Binder replacements against a DnaD domain-containing protein

The target was a DnaD domain-containing protein from Erysipelotrichales, or possibly one domain of it: MICYHKEDVEDLRKHEGQYYMPNALFDTMQYKLIRLEVKWAYVACLNVLLQGPSYDKEGRAFIKDDHPQVIEILKDLAHKKVDQEKIAGYLLEMEDNGLIERVGRDIYLKKICNVF

The starting design was a 73-residue minibinder: SPPVTAKEFVRGFINRESPEGRRDVAAFMGQYGDALVIPKYVFEEIWRLVKAESPSEEAIDRMAEELEEALNQ

The two are predicted to dock like this:
Amino acid sequence: MICYHKEDVEDLRKHEGQYYMPNALFDTMQYKLIRLEVKWAYVACLNVLLQGPSYDKEGRAFIKDDHPQVIEILKDLAHKKVDQEKIAGYLLEMEDNGLIERVGRDIYLKKICNVF
Amino acid sequence: SPPVTAKEFVRGFINRESPEGRRDVAAFMGQYGDALVIPKYVFEEIWRLVKAESPSEEAIDRMAEELEEALNQ
Repeated sequence: MICYHKEDVEDLRKHEGQYYMPNALFDTMQYKLIRLEVKWAYVACLNVLLQGPSYDKEGRAFIKDDHPQVIEILKDLAHKKVDQEKIAGYLLEMEDNGLIERVGRDIYLKKICNVF
Repeated sequence: SPPVTAKEFVRGFINRESPEGRRDVAAFMGQYGDALVIPKYVFEEIWRLVKAESPSEEAIDRMAEELEEALNQ
């Protein structure tokens, strides 16, 4: 699984108070067909991960699917009154597009790849 | 062709359903290295404009100026 590890998180956390937006997510063919709202959801989740990750035994960083900041951000992305179906829909769409991998309730964000 | 501006980037998010909007977003992002690093409030305010039905030209201009200032630091 090509995801963020502890050393990746430590390198990127230097941007406290800022959001890290991977350019390849927006400017490469690999991600071209992904809805912009879903890309935005990924960027928001990535920055939640960078601020408060959990680590598995291999040092891979993850966040829970019920993390309060994840839920807050996904609620904010909904254009209108939010329900749990829209939150689950964003997570499913990210998973279907290869942006996350879910293991039980753990969400692993996939690294955005510049090469393809 | 001329570089895509911060204003065109913001409009591209507003017009996210169109191929032109997506193209402008991608072109703007492609002018920067591996990532954009922007203040949290700028990121959140861009999304607020995206959710608005008819954001004013003044709001778009102000957001583009804030984004340019953030990227020039």

All structures and binding outcomes here were predicted by computation, and none was measured.

The binder with R22W/K40H/F43Q was a weaker predicted hit than the starting design, which remained the current lead. Binder Phe43, in helix 3, had nestled among target Tyr19, Met21, Trp40, Val43 and Ala44, whereas polar glutamine reached only the two aromatics. Binder His40 also lacked a backbone hydrogen bond to target Gly17. These losses plausibly outweighed the contacts of binder Trp22 with target Phe26 and Lys32.

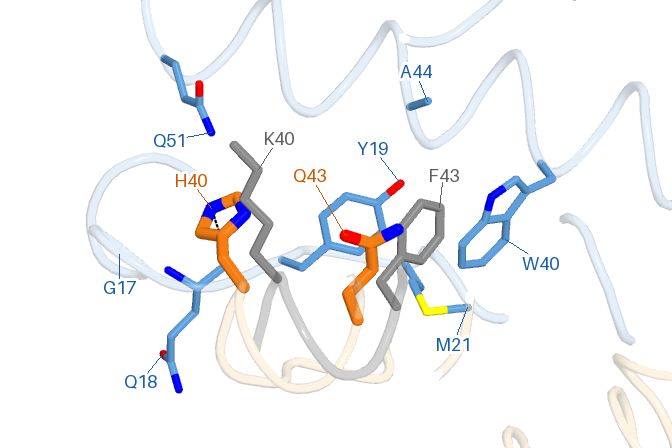
K40H/F43Q, with old side chains in gray, new ones in orange and target residues, including Gly17, Tyr19, Met21 and Trp40, in blue. Dashes in these pictures mark polar contacts in a single prediction; the text counts only contacts that most of the models share.

With E44L, binding was likely to be far better, and this candidate became the current lead. The glutamate in binder helix 3 had only grazed target Tyr19, while leucine rested against target Ile73. Exchanging a little-used charge for a hydrophobic contact probably explained the gain.

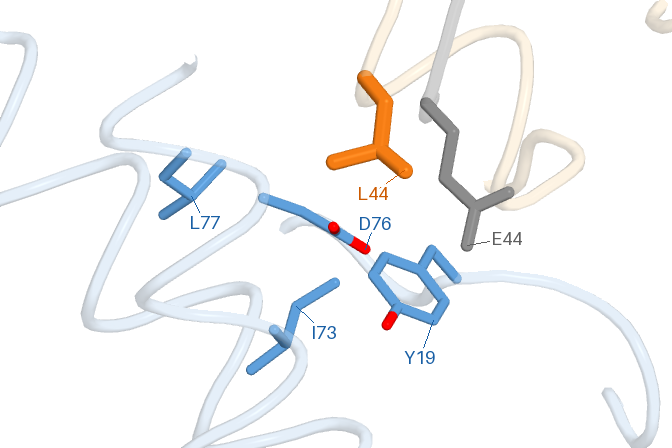
E44L beside target Tyr19, Ile73, Asp76 and Leu77.

L36Y/P39Q gave a much worse binder in the prediction and was dropped. On the binder's strand, Tyr36 kept the backbone pairing with target Met21 but lost a hydrogen bond to target Asn23, while Gln39 stayed peripheral. Losing proline's rigidity may have mattered, since these modest contact changes hardly explained so large a fall.

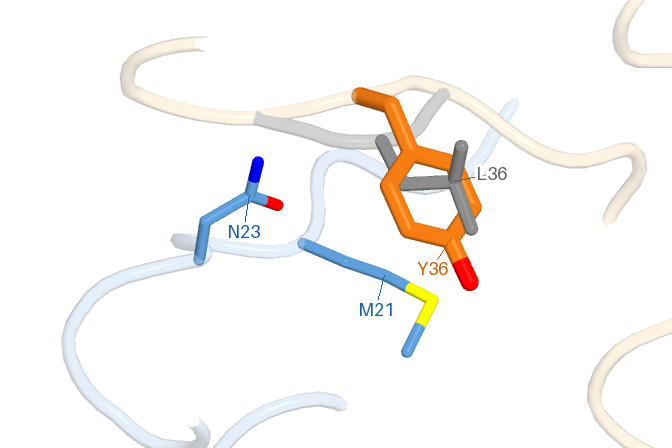
L36Y beside target Met21 and Asn23.

The computed binding call for K40L/K51V was a large loss, so the current lead stood. In binder helix 3, Leu40 lay against target Tyr19 as lysine had, and Val51 met target His79 where lysine had made only glancing contacts. Binder Trp47 lost touch with target Leu36, but the contacts offered no clear cause.

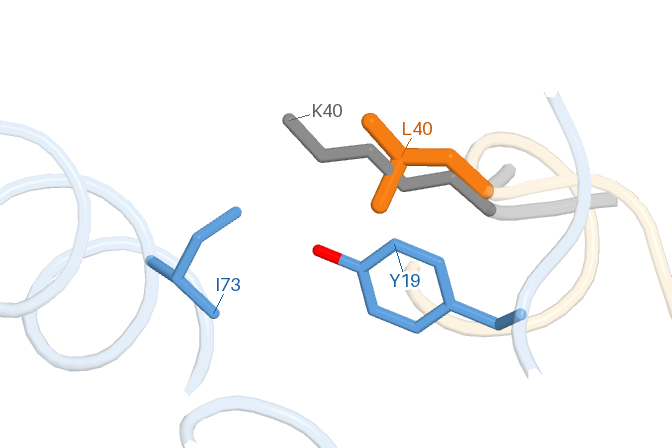
K40L near target Tyr19 and Ile73.

Candidate D34G/F43W was predicted to be strongly affinity-lowering and was set aside. Gly34, in a binder loop, preserved the backbone hydrogen bond to target Asn23. Binder Trp43 kept phenylalanine's neighbours and added target Ile73 and Leu77, but lost a backbone hydrogen bond to target Trp40. The larger ring may have strained the fit, or glycine may have loosened the loop.

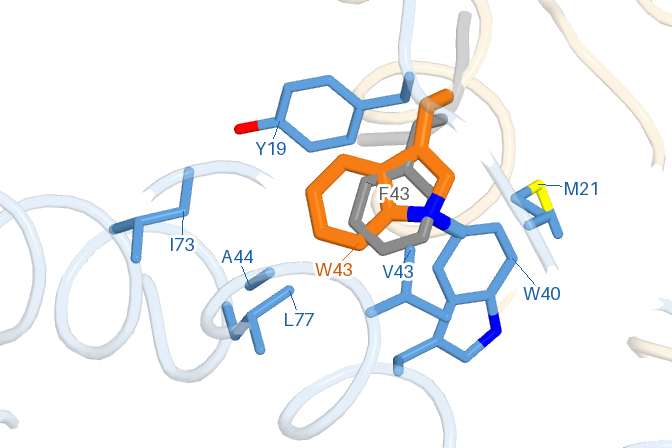
F43W among target Tyr19, Met21, Trp40, Val43, Ala44, Ile73 and Leu77.

The binder with K40L/I46V was a far weaker predicted hit than the current lead and was discarded. Both helix 3 positions kept their partners, target Tyr19 and Trp40 respectively, although binder Phe43 lost target Met21. A second large loss involving K40L cast suspicion on that replacement without isolating it.

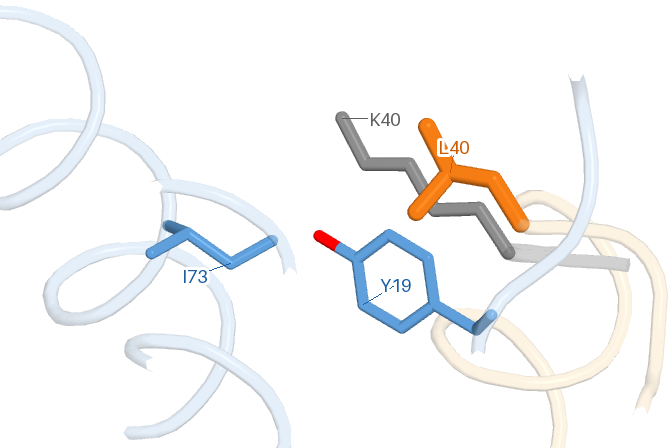
K40L with target Tyr19 and Ile73.

With K40F alone, binding was expected to be far poorer, so lysine stayed. The ring kept target Tyr19 and added Ile73, but binder Phe43 lost its contact with target Met21 and its backbone hydrogen bond to target Trp40. Lysine may suit this site because its hydrocarbon stem can lie along tyrosine while its charged tip remains in water, a combination neither phenylalanine nor leucine offers.

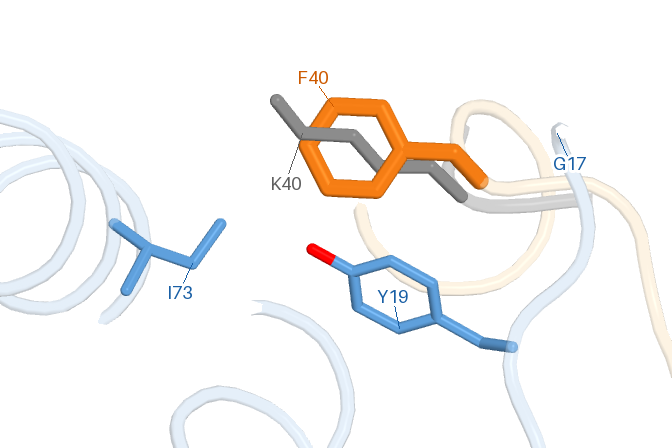
K40F near target Gly17, Tyr19 and Ile73.

F13L/R16Y/W47V made a better binder in the model and became the current lead. Binder Arg16, in a loop, had touched only target Leu36; tyrosine added target Phe26 and Lys39 and a hydrogen bond to the backbone of target Lys32. Binder Leu13 and Val47 both kept target Trp40 but covered less than the rings they replaced. The tyrosine therefore seemed the likeliest contributor, though it was never tested alone.

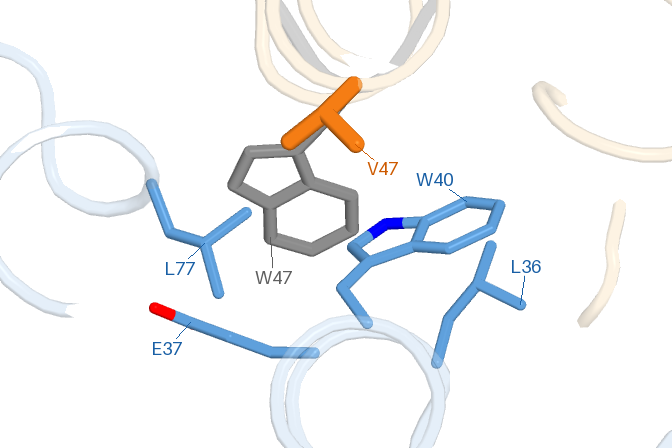
W47V beside target Leu36, Glu37, Trp40 and Leu77.

The predicted binding call for V37P/R48T was a loss, and neither replacement was kept. On the binder's strand, Pro37 retained target Gln18 and Tyr20 but lost His15, while Thr48 in helix 3 added a hydrogen bond to its existing neighbour, target His79. Proline generally fits strands poorly, which may have outweighed that bond.

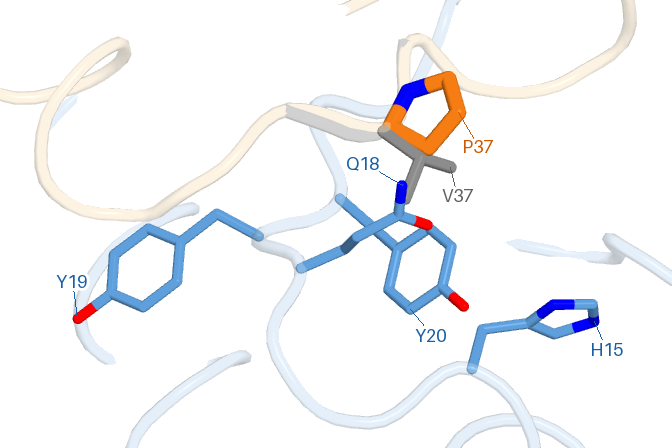
V37P beside target His15, Gln18, Tyr19 and Tyr20.

Candidate R22K/A26G was modelled as affinity-preserving, leaving the current lead in place. In binder helix 2, position 22 shifted from target Leu33 to Lys32, and Gly26 only skimmed target Asp27, against which alanine had rested. These small contacts appeared to be negotiable.

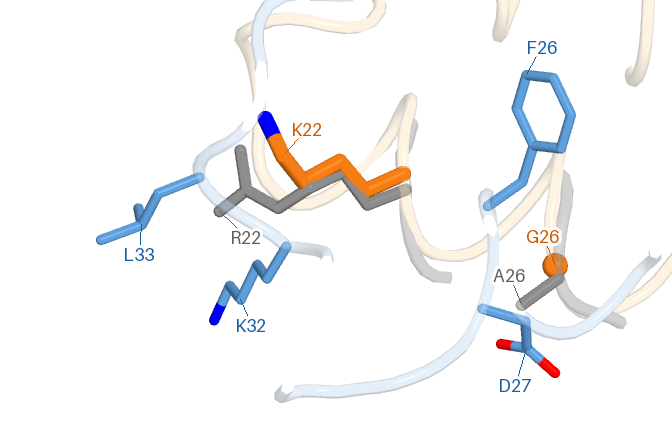
R22K/A26G near target Phe26, Asp27, Lys32 and Leu33.

The binder with A26S was predicted to be a hit comparable to the current lead and was not adopted. Serine kept the contact with target Asp27 and added a hydrogen bond to it. Such a bond replaces bonds to water, which may be why it brought no net benefit.

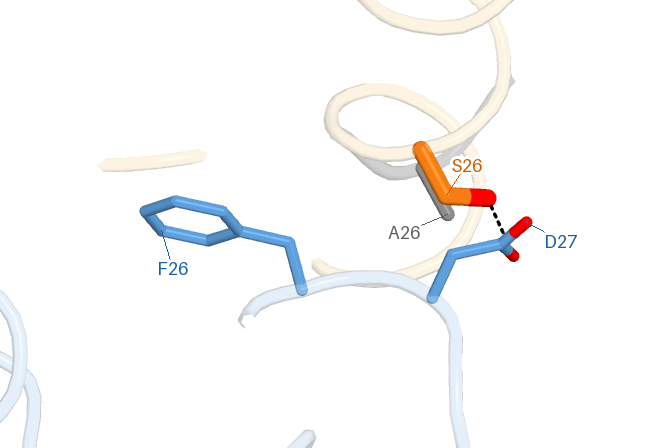
A26S beside target Phe26 and Asp27.

With D34G/P39A/F43Y, binding was likely to be much poorer, and the candidate was dropped. Binder Gly34 still paired with target Asn23, and Ala39 remained marginal. Binder Tyr43 hydrogen-bonded to the backbone of target Trp40 but lost target Leu77. Burying a hydroxyl among hydrophobic groups could have been costly, as could extra backbone flexibility from the other two replacements.

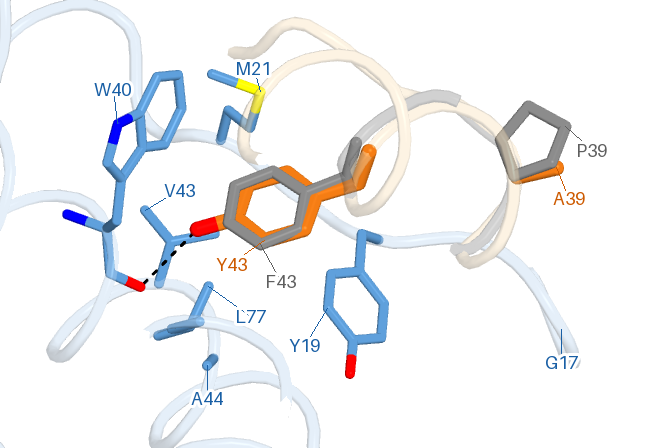
P39A/F43Y with target Gly17, Tyr19, Met21, Trp40 and Leu77.

L13V/R22L/V25Y yielded a far worse predicted binder and went no further. In binder helix 1, the shorter Val13 kept target Trp40 but no longer reached target Leu36. In helix 2, Leu22 lost target Leu33, and Tyr25 met only target Phe26, as valine had. Binder Tyr16 also lost its bond to the target Lys32 backbone, suggesting that the whole patch had been disturbed.

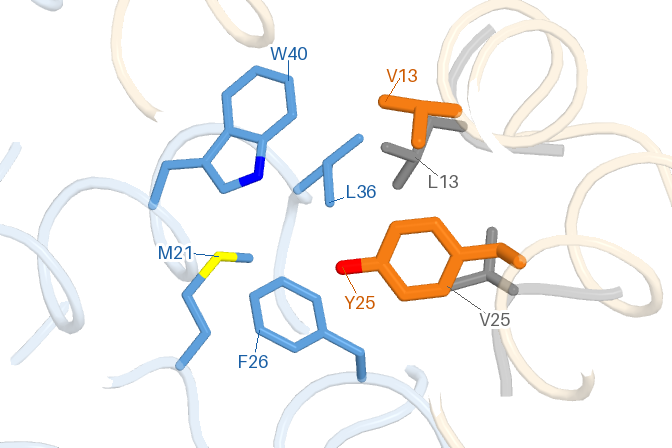
L13V/V25Y near target Met21, Phe26, Leu36 and Trp40.

The computed binding call for V37I was no change, so valine remained. Both side chains reached from the binder's strand to target His15, Gln18 and Tyr20. Both are branched and favour strands, and the extra carbon found no new partner.

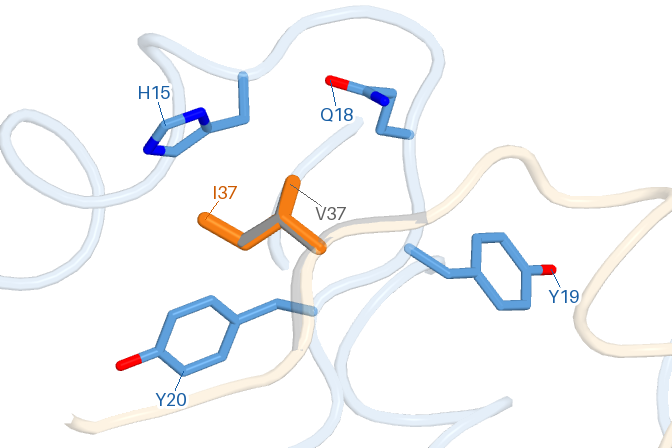
V37I beside target His15, Gln18, Tyr19 and Tyr20.

Candidate M29L/V47Q was predicted to preserve affinity and was not carried forward. Leu29, in binder helix 2, kept target Phe26 but gave up Met21 and Asn23, while binder Gln47 touched target Trp40 and Leu77 as valine had. New contacts from binder Phe43 and Ile46 may have compensated.

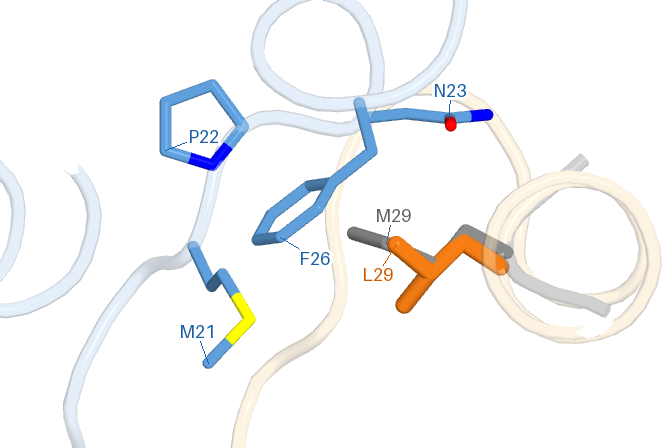
M29L near target Met21, Pro22, Asn23 and Phe26.

The binder with M29R was a much weaker computed hit than the current lead, so methionine stayed. Arginine retained target Met21, Asn23 and Phe26 and added hydrogen bonds to target Asn23 and the backbones of Met21 and Pro22. Contacts alone did not explain the loss. Partly burying a charge probably cost more than those bonds returned, a penalty that methionine and leucine avoid.

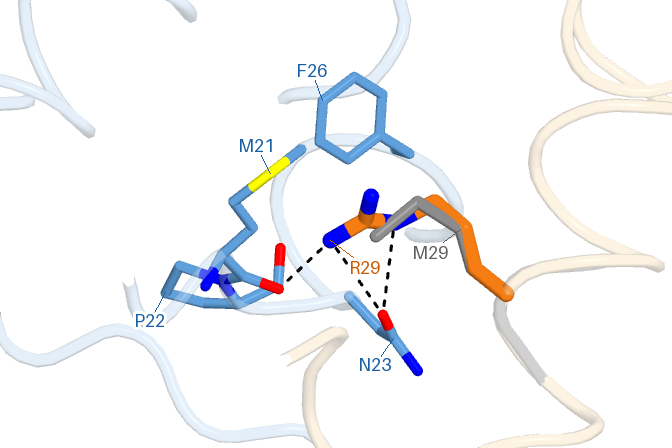
M29R near target Met21, Pro22, Asn23 and Phe26.

With V37E/V47W, binding was expected to be better, and this candidate became the current lead. Binder Glu37 kept target Tyr20 and traded His15 and Gln18 for a salt bridge with target Lys14. The restored binder Trp47 extended beyond valine's partners to target Leu36 and Glu37 and hydrogen-bonded to the backbone of target Leu77. The charge pair, the broader ring or both could have supplied the gain.

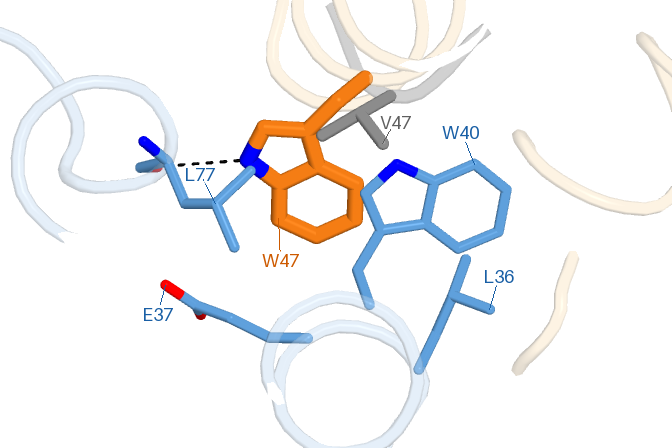
V47W beside target Leu36, Glu37, Trp40 and Leu77.

L36K/F43Y produced a worse binder in the prediction and was not kept. Binder Lys36 maintained the backbone pairing with target Met21 and bonded to target Asn23, but lost leucine's side-chain contact with Met21. Binder Tyr43 also lost that methionine while adding a bond to the target Trp40 backbone. Trading hydrophobic cover for polar bonds was a plausible cause.

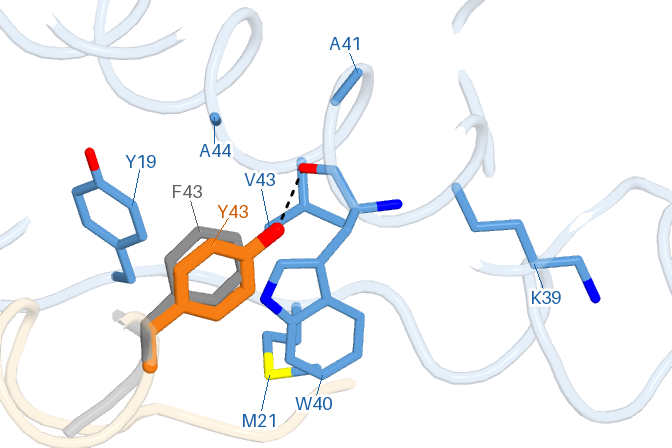
F43Y among target Tyr19, Met21, Trp40, Val43 and Ala44.

The best design overall carried F13L/R16Y/V37E/E44L and was predicted to bind far better than the start, with a confidently modelled interface: SPPVTAKEFVRGLINYESPEGRRDVAAFMGQYGDALEIPKYVFLEIWRLVKAESPSEEAIDRMAEELEEALNQ

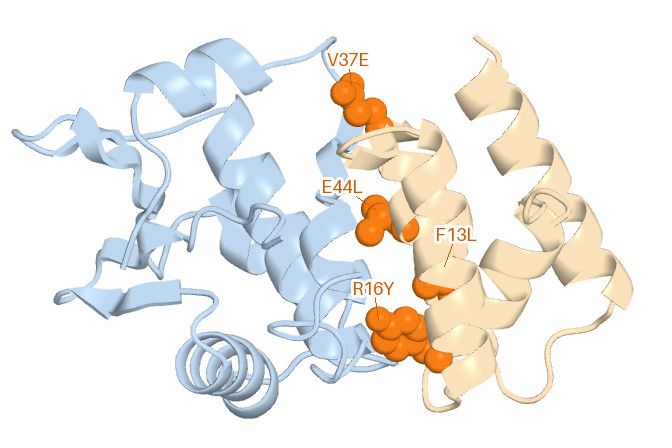
The final complex, with the target in pale blue, the binder in pale orange and side chains that differ from the start as orange spheres.

The predictions favoured a binder whose residues 34, 36, 38 and 40 formed backbone hydrogen bonds along target Asn23, Met21, Tyr19 and Gly17, next to a hydrophobic face on helix 3. On that face, binder Phe43 sat among target Tyr19, Met21 and Trp40, Leu44 met target Ile73, and Trp47 spanned target Trp40 and Leu77. Leucine at 44 was the only gain traced to a single replacement. Binder Tyr16 and Leu13 near target Leu36, and binder Glu37 opposite target Lys14, were favoured as parts of combinations.

The predictions also favoured keeping lysine at binder position 40, leucine at 36 and an uncharged, hydrophobic side chain at 29, while position 26 tolerated small alternatives. They disfavoured arginine at 29, phenylalanine at 40, and every combination that replaced binder Phe43 or Pro39 or put proline at 37. Extra contacts or hydrogen bonds were not enough to improve predicted binding; side chains apparently also had to match the size and polarity of their surroundings.